Researcher: A phenylalanine flanked by acidic residues sits on a helix of our target, a DUF4913 domain-containing protein from Streptomyces, or possibly one domain of it.

The target sequence is MLYLGGHDYEDALFQLVEWTHNVLLPVYGREVTSTALWCSRWWEHPEAVAQLHGLWLAWAELSNPAQDMTGPAAWHRDFLGPVMATLRDPMGPFAGCKPGNHRPKDVPQMESPFVAADG

The starting minibinder, 91 residues long, is HFSEEDFLRFFSPDRFIEFVRAIADQADFDDLSEDERREFASAIARFKRLVEESPSSGSGSSASERSLIRAYRKLRSFLRRFFIRMLRRRQ

The predicted pose of the binder on its target:
Amino acid sequence: MLYLGGHDYEDALFQLVEWTHNVLLPVYGREVTSTALWCSRWWEHPEAVAQLHGLWLAWAELSNPAQDMTGPAAWHRDFLGPVMATLRDPMGPFAGCKPGNHRPKDVPQMESPFVAADG
Amino acid sequence: HFSEEDFLRFFSPDRFIEFVRAIADQADFDDLSEDERREFASAIARFKRLVEESPSSGSGSSASERSLIRAYRKLRSFLRRFFIRMLRRRQ
């Protein structure tokens, strides 16, 4: 998703939301706590979108046991576990979000080399 | 390639209805015209009816499956439109 823009990004994002809400979260979603975060507007967090997009592509590759009988286990171990741990981390992409209260991403302060004297 | 038929294979119609409700709750209904609201409600009702009329398993009529897929696609097209409107308003 990082290299998509405009209409292509919007179409891919809707498909990702569809997969996430119909396939992923009904099975693997957990109650939101102070130690296991989830933002209800996760699609407004670009880092979460990038992580879930990679998870979705890996699912498409590995979820069919007719192609690879070990694929489903590898997906759980290698992709689902690490991605969900990252997203749920209190220091992760959803840091500052509370249940029902989406907080926009804080970015580090950046200075432009063309306006550095400005502050 | 990841397709609509692949989605239907891995999720239930009941879960799709809950997804519809979740998106509708986040959409700004003031931005929908009266006609759009009526068409959306009609698409939901048609999908629910076709799901209830669908045999559980083993009786998969091609005509019944095609009707359900068309109702899914129509409802999905409304969801996509409303979701994209929401994204553009929040930018």

Modeller: That is the target's F14, and the binder's second and fourth helices lie against it. Every structure and binding effect here is computed, not measured. Replacements are always in the binder, and each design is compared with the reference, the best so far.

Researcher: What does I23V/R80N do? I23, in helix 2, grazes the target's V17. R80, in helix 4, lies against the target's F14 and forms a salt bridge with its D11.

Modeller: The design is less likely to bind, by the model. N80 keeps F14 but loses the bridge, and V23 has no steady contact. Either shortened side chain could be responsible.

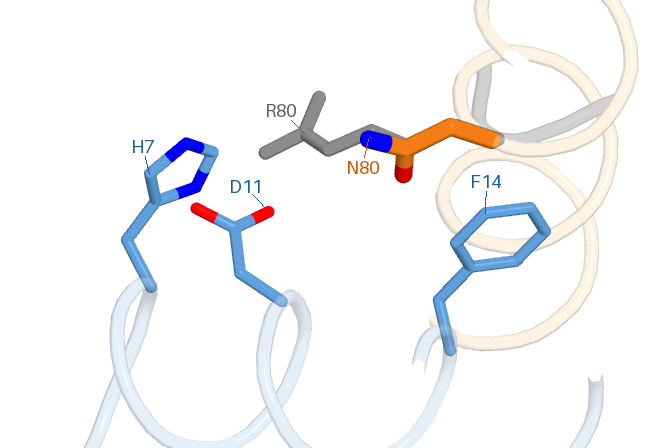
R80N beside the target's H7, D11 and F14, with the old side chain gray, the new one orange and target residues blue. Dashes in these pictures mark polar contacts in a single prediction; the text counts only contacts that most of the models share.

Researcher: And F11M/F83V? F11, in a loop, has no lasting contact, while F83 in helix 4 nestles among the target's L13, F14, V17 and W43.

Modeller: Predicted binding becomes far less likely. M11 only brushes the target's N22, and V83 keeps F14 and V17 but misses L13 and W43. Valine is probably too small to span this hydrophobic patch, though M11 may contribute.

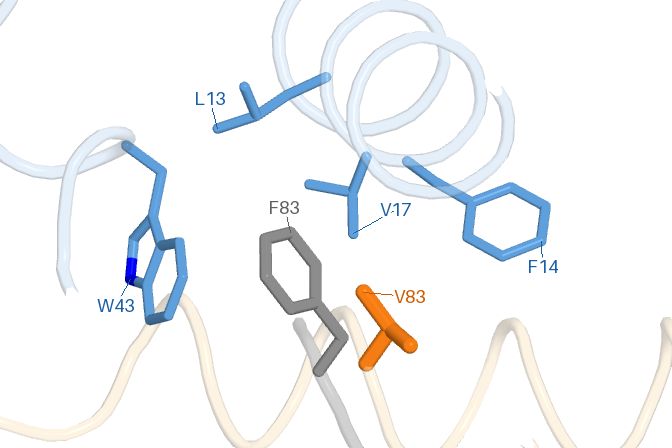
F83V with the target's L13, F14, V17 and W43.

Researcher: R15E/R80Q changes two arginines. R15, in helix 2, rests on the target's P26, and R80 pairs with its D11.

Modeller: The model makes this one less likely to bind. E15 still meets P26, and Q80 keeps F14 and hydrogen-bonds to D11. The binder's F2 also slips off the target's W56 and W59. Losing positive charge and adding an acid may suit this acidic site poorly.

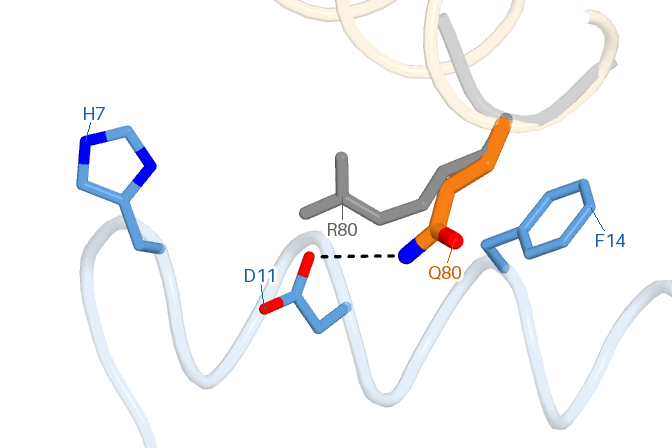
R80Q with the target's H7, D11 and F14.

Researcher: What about F19K/R80Y? Besides R80's contacts with D11 and F14, this involves F19 in helix 2, which covers the target's F14, V17, E18, H21 and N22.

Modeller: It is much less likely to bind, by the model. Y80 touches D11 and F14 and hydrogen-bonds to the former, but K19 retains only H21. I suspect the lost ring, since a charged, flexible lysine is poor cover for nonpolar surface, but the replacements are not separated.

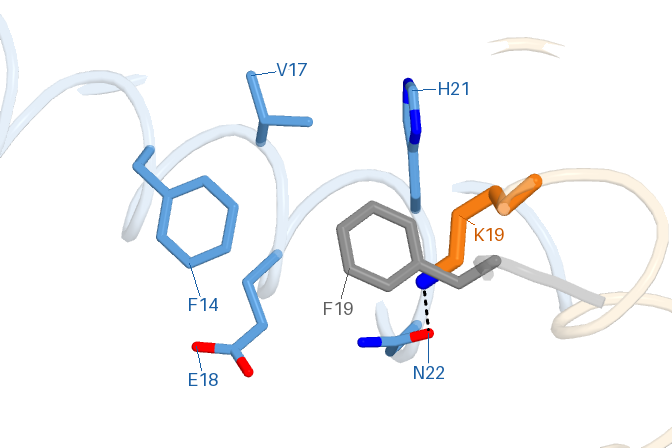
F19K with the target's F14, V17, E18, H21 and N22.

Researcher: In F16Y/F83M, helix 2's F16 starts out just skimming the target's E18 and N22, and F83 fills the patch from L13 to W43.

Modeller: The predicted chance of binding falls. Y16 gains a hydrogen bond to E18, but M83, like valine, misses L13 and W43. This suggests the patch needs a ring's breadth as well as hydrophobicity.

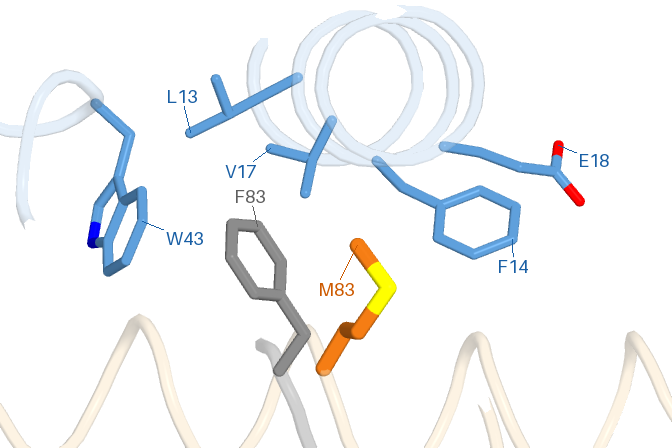
F83M with the target's L13, F14, V17, E18 and W43.

Researcher: How does S12N/R15H fare? S12 is a loop residue with no steady partner, and R15 leans on the target's P26.

Modeller: This design is more likely to bind, by the model, and becomes the reference, with both replacements carried forward. N12 has no steady partner either, and H15 stays on P26, so the contacts leave the gain unexplained.

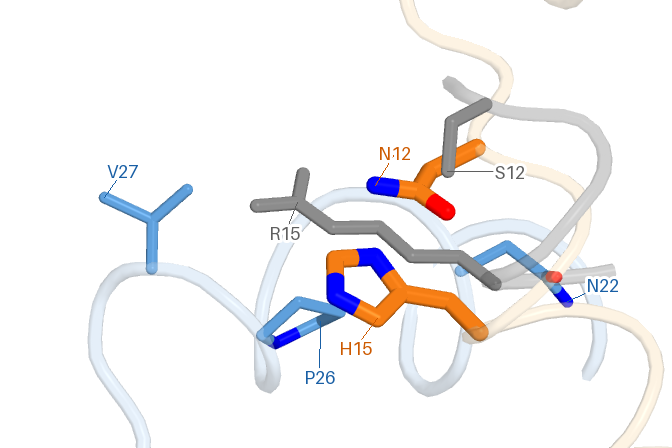
R15H and S12N with the target's N22, P26 and V27.

Researcher: Then F2M/A22F. F2, in the opening loop, touches the target's W19, W56 and W59. A22, in helix 2, makes no regular contact.

Modeller: Binding is predicted to be more likely, so both replacements enter the reference. M2 settles on the target's W59 and A60, while F22 reaches its H21 and W43. The new ring plausibly covers surface that alanine cannot reach, although this pair alone cannot assign the credit.

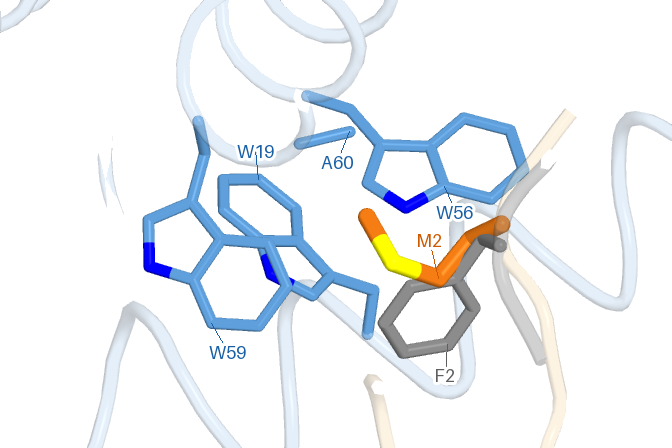
F2M with the target's W19, W56, W59 and A60.

Researcher: What of D6Q/L8D, in helix 1, where neither original residue holds on to the target?

Modeller: The model finds it about as likely to bind, so the reference stays. Q6 skims the target's A60 and S63, and D8 has no partner. The binder's F7 loses its hold on the target's E18, N22 and V23, hinting that those contacts are dispensable.

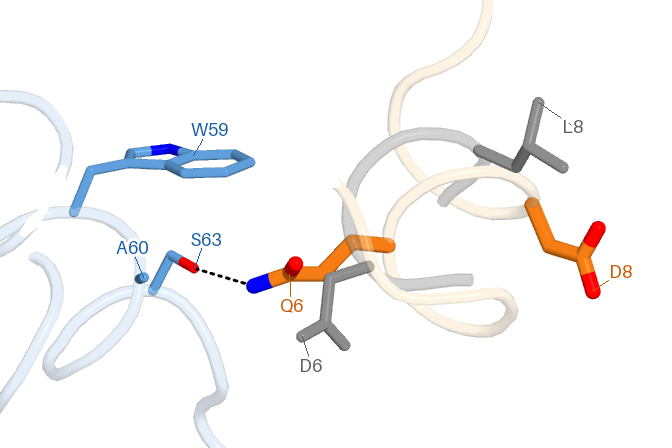
D6Q and L8D with the target's W59, A60 and S63.

Researcher: F7Y/Q26M alters that F7, which lies on the target's E18, N22 and V23. Q26, in helix 2, touches the target's W43 and hydrogen-bonds to its R41.

Modeller: The predicted likelihood of binding hardly moves. Y7 adds the target's W19 and a hydrogen bond to E18, while M26 keeps only W43. The binder's R76 loses its salt bridge to E18, so gains and losses may cancel.

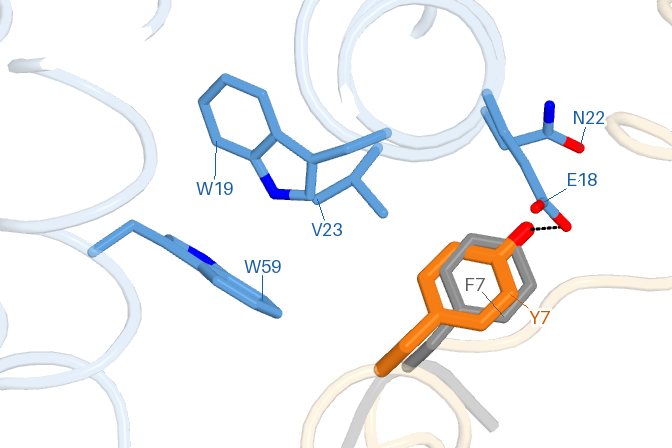
F7Y with the target's E18, W19, N22, V23 and W59.

Researcher: And F22N/R90L? F22 covers the target's H21 and W43. R90, late in helix 4, forms a salt bridge with the target's E44 and lies against its like-charged R41.

Modeller: By the model, this is far less likely to bind. N22 in the binder makes no steady contact, and L90 touches E44 but cannot pair with its charge. The binder's F19 also leaves the target's F14. Lost hydrophobic cover, the lost bridge or both could explain it.

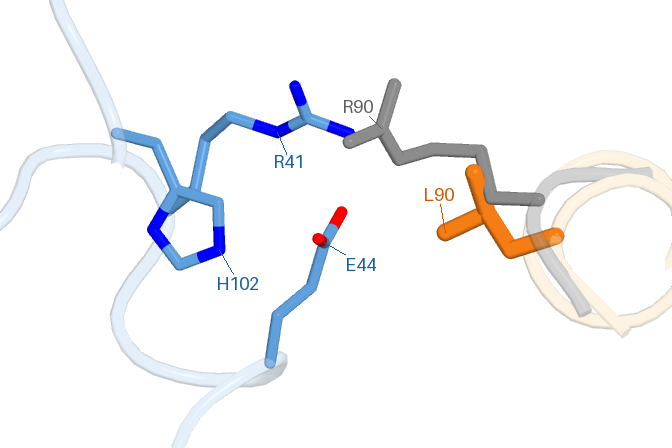
R90L with the target's R41, E44 and H102.

Researcher: Consider Q26E/R76S. Q26 meets the target's R41 and W43. R76, in helix 4, lies on the target's F14 and E18, with a salt bridge to the latter.

Modeller: It is no more or less likely to bind, by the model. E26 keeps W43 and forms a salt bridge with R41, while S76 offers only a hydrogen bond to E18. One bridge may offset the other, or neither may matter much.

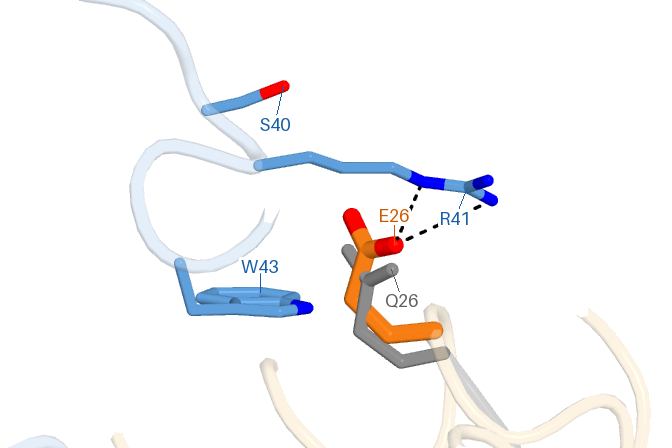
Q26E with the target's S40, R41 and W43.

Researcher: What happens with S42A/I44L, both in helix 3 and out of contact with the target?

Modeller: Predicted binding is essentially unchanged. The new residues make no contact either, and such mild changes away from the interface probably leave the fold alone.

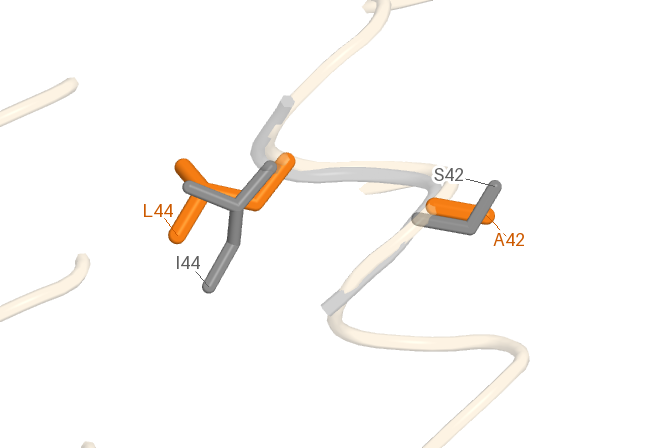
S42A and I44L, with no target residue near enough to be drawn.

Researcher: F22M/R76E changes the ring on the target's H21 and W43, along with the arginine paired with its E18.

Modeller: The model rates binding about equally likely. M22 keeps both partners, so a long hydrophobic side chain seems sufficient there. E76 still touches the target's F14 and E18, now acid beside acid, which suggests that this salt bridge contributes little.

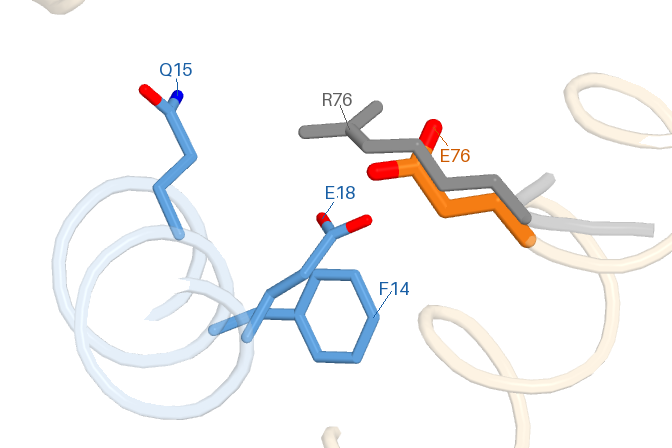
R76E with the target's F14, Q15 and E18.

Researcher: And F10E/R76E? The binder's F10, in helix 1, rests on the target's W59, and R76 again starts on F14 and E18.

Modeller: Its computed chance of binding is level with the reference. The binder's E10 only grazes the target's V23 and W59, and E76 sits by E18 as before. The binder's M2 also leaves W59, so covering that tryptophan appears optional.

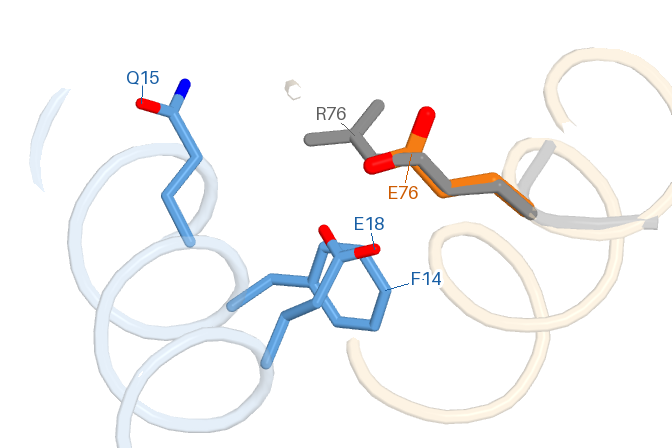
R76E, from the F10E/R76E design, with the target's F14, Q15 and E18.

Researcher: What about R80G/F83I? R80 holds the target's D11 and F14, and F83, a turn along, holds its L13, F14, V17 and W43.

Modeller: Binding is far less likely, by the model, and the pose is too uncertain to read contacts from. Glycine removes a side chain and tends to destabilize helices, while isoleucine lacks the ring's breadth. Together they may undermine helix 4's grip.

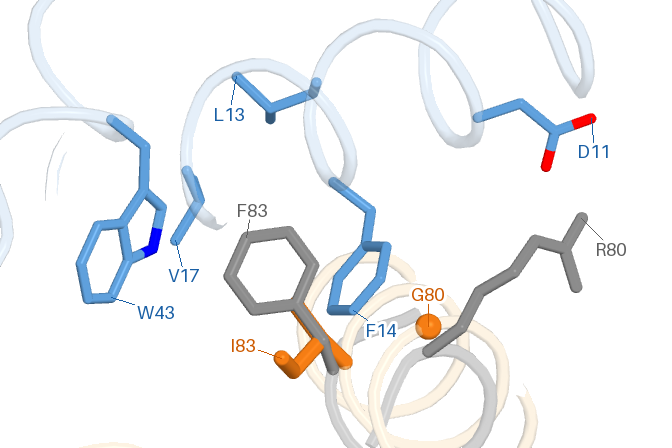
F83I and R80G, laid onto the earlier design's pose, with the target's D11, L13, F14, V17 and W43.

Researcher: How about M2L/R80H, with M2 on the target's W59 and A60, and R80 on its D11 and F14?

Modeller: The prediction shows no real change in the likelihood of binding. L2 touches the target's W56 and A60, while H80 keeps F14 and hydrogen-bonds to D11. The salt bridge therefore looks replaceable, and earlier losses involving position 80 may owe much to the accompanying replacements.

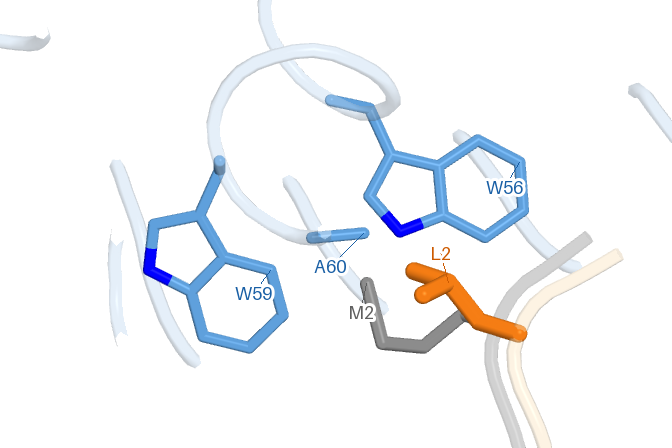
M2L with the target's W56, W59 and A60.

Researcher: In F7W/Y72K, F7 begins on the target's E18, N22 and V23, and helix 4's Y72 hydrogen-bonds to that same E18.

Modeller: This design is about as likely to bind, by the model. W7 touches the target's Q15, E18, W19 and W56 and hydrogen-bonds to E18, while K72 has no steady partner. The binder's F11 takes up F7's former contacts, so this end seems able to rearrange at little cost.

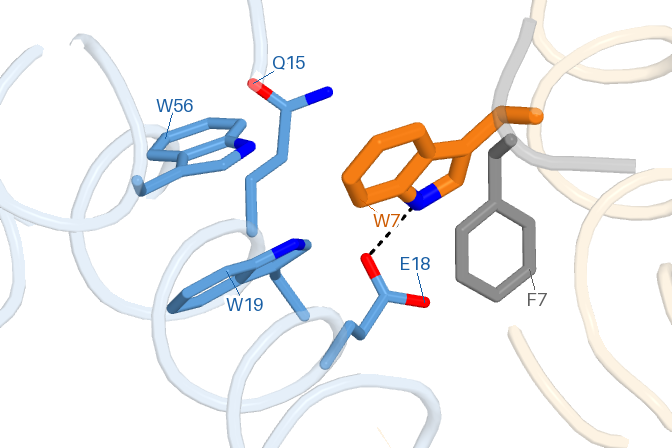
F7W, with the old binder laid onto the new pose, beside the target's Q15, E18, W19 and W56.

Researcher: And M2F/F10A? Both old residues touch the target's W59, and M2 also meets its A60.

Modeller: Modelled binding is again about as likely. F2 moves to the target's Q15 and W56, and A10 touches its V23 and W59. Since phenylalanine can return at position 2 without evident cost, the earlier gain more probably comes from A22F.

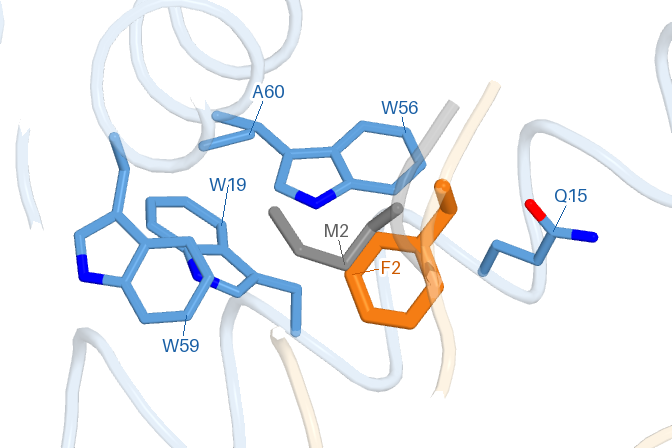
M2F with the target's Q15, W19, W56, W59 and A60.

Researcher: Which design is best overall?

Modeller: The reference carrying F2M/S12N/R15H/A22F. By the model, it is far more likely to bind than the starting design, and its predicted interface is confident.

Its sequence is HMSEEDFLRFFNPDHFIEFVRFIADQADFDDLSEDERREFASAIARFKRLVEESPSSGSGSSASERSLIRAYRKLRSFLRRFFIRMLRRRQ

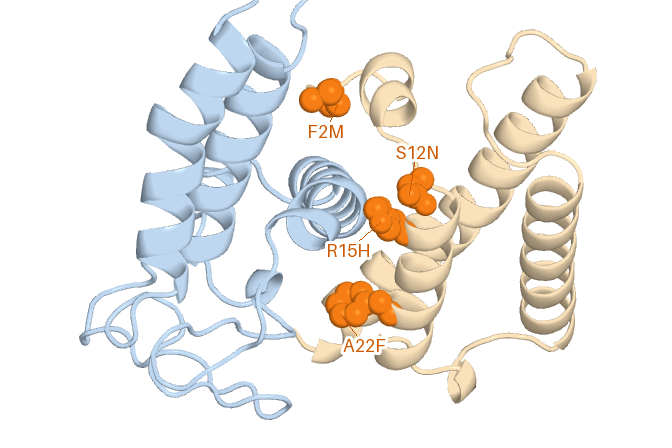
The whole final complex, with the target pale blue, the binder pale orange and side chains that differ from the start as orange spheres.

Researcher: What does this target want from a binder?

Modeller: The predictions favor hydrophobic cover from helices 2 and 4 over the target's L13, F14, V17, H21 and W43. That means phenylalanine at binder positions 19 and 83, and phenylalanine or methionine at 22. Around this core they favor arginine or histidine at 80, facing the target's D11, and retaining R90 by its E44. N12 with H15 is also favored, for unclear reasons.

The designs to avoid, by these predictions, put nonaromatic residues at 83, lysine at 19, glutamate at 15, asparagine with leucine at 22 and 90, or glycine at 80. Every replacement comes paired with another, so each individual assignment is an inference. Binder positions 2, 7, 10, 26, 72 and 76 appear tolerant, and extra hydrogen bonds to the target's E18 bring no predicted gain in these designs.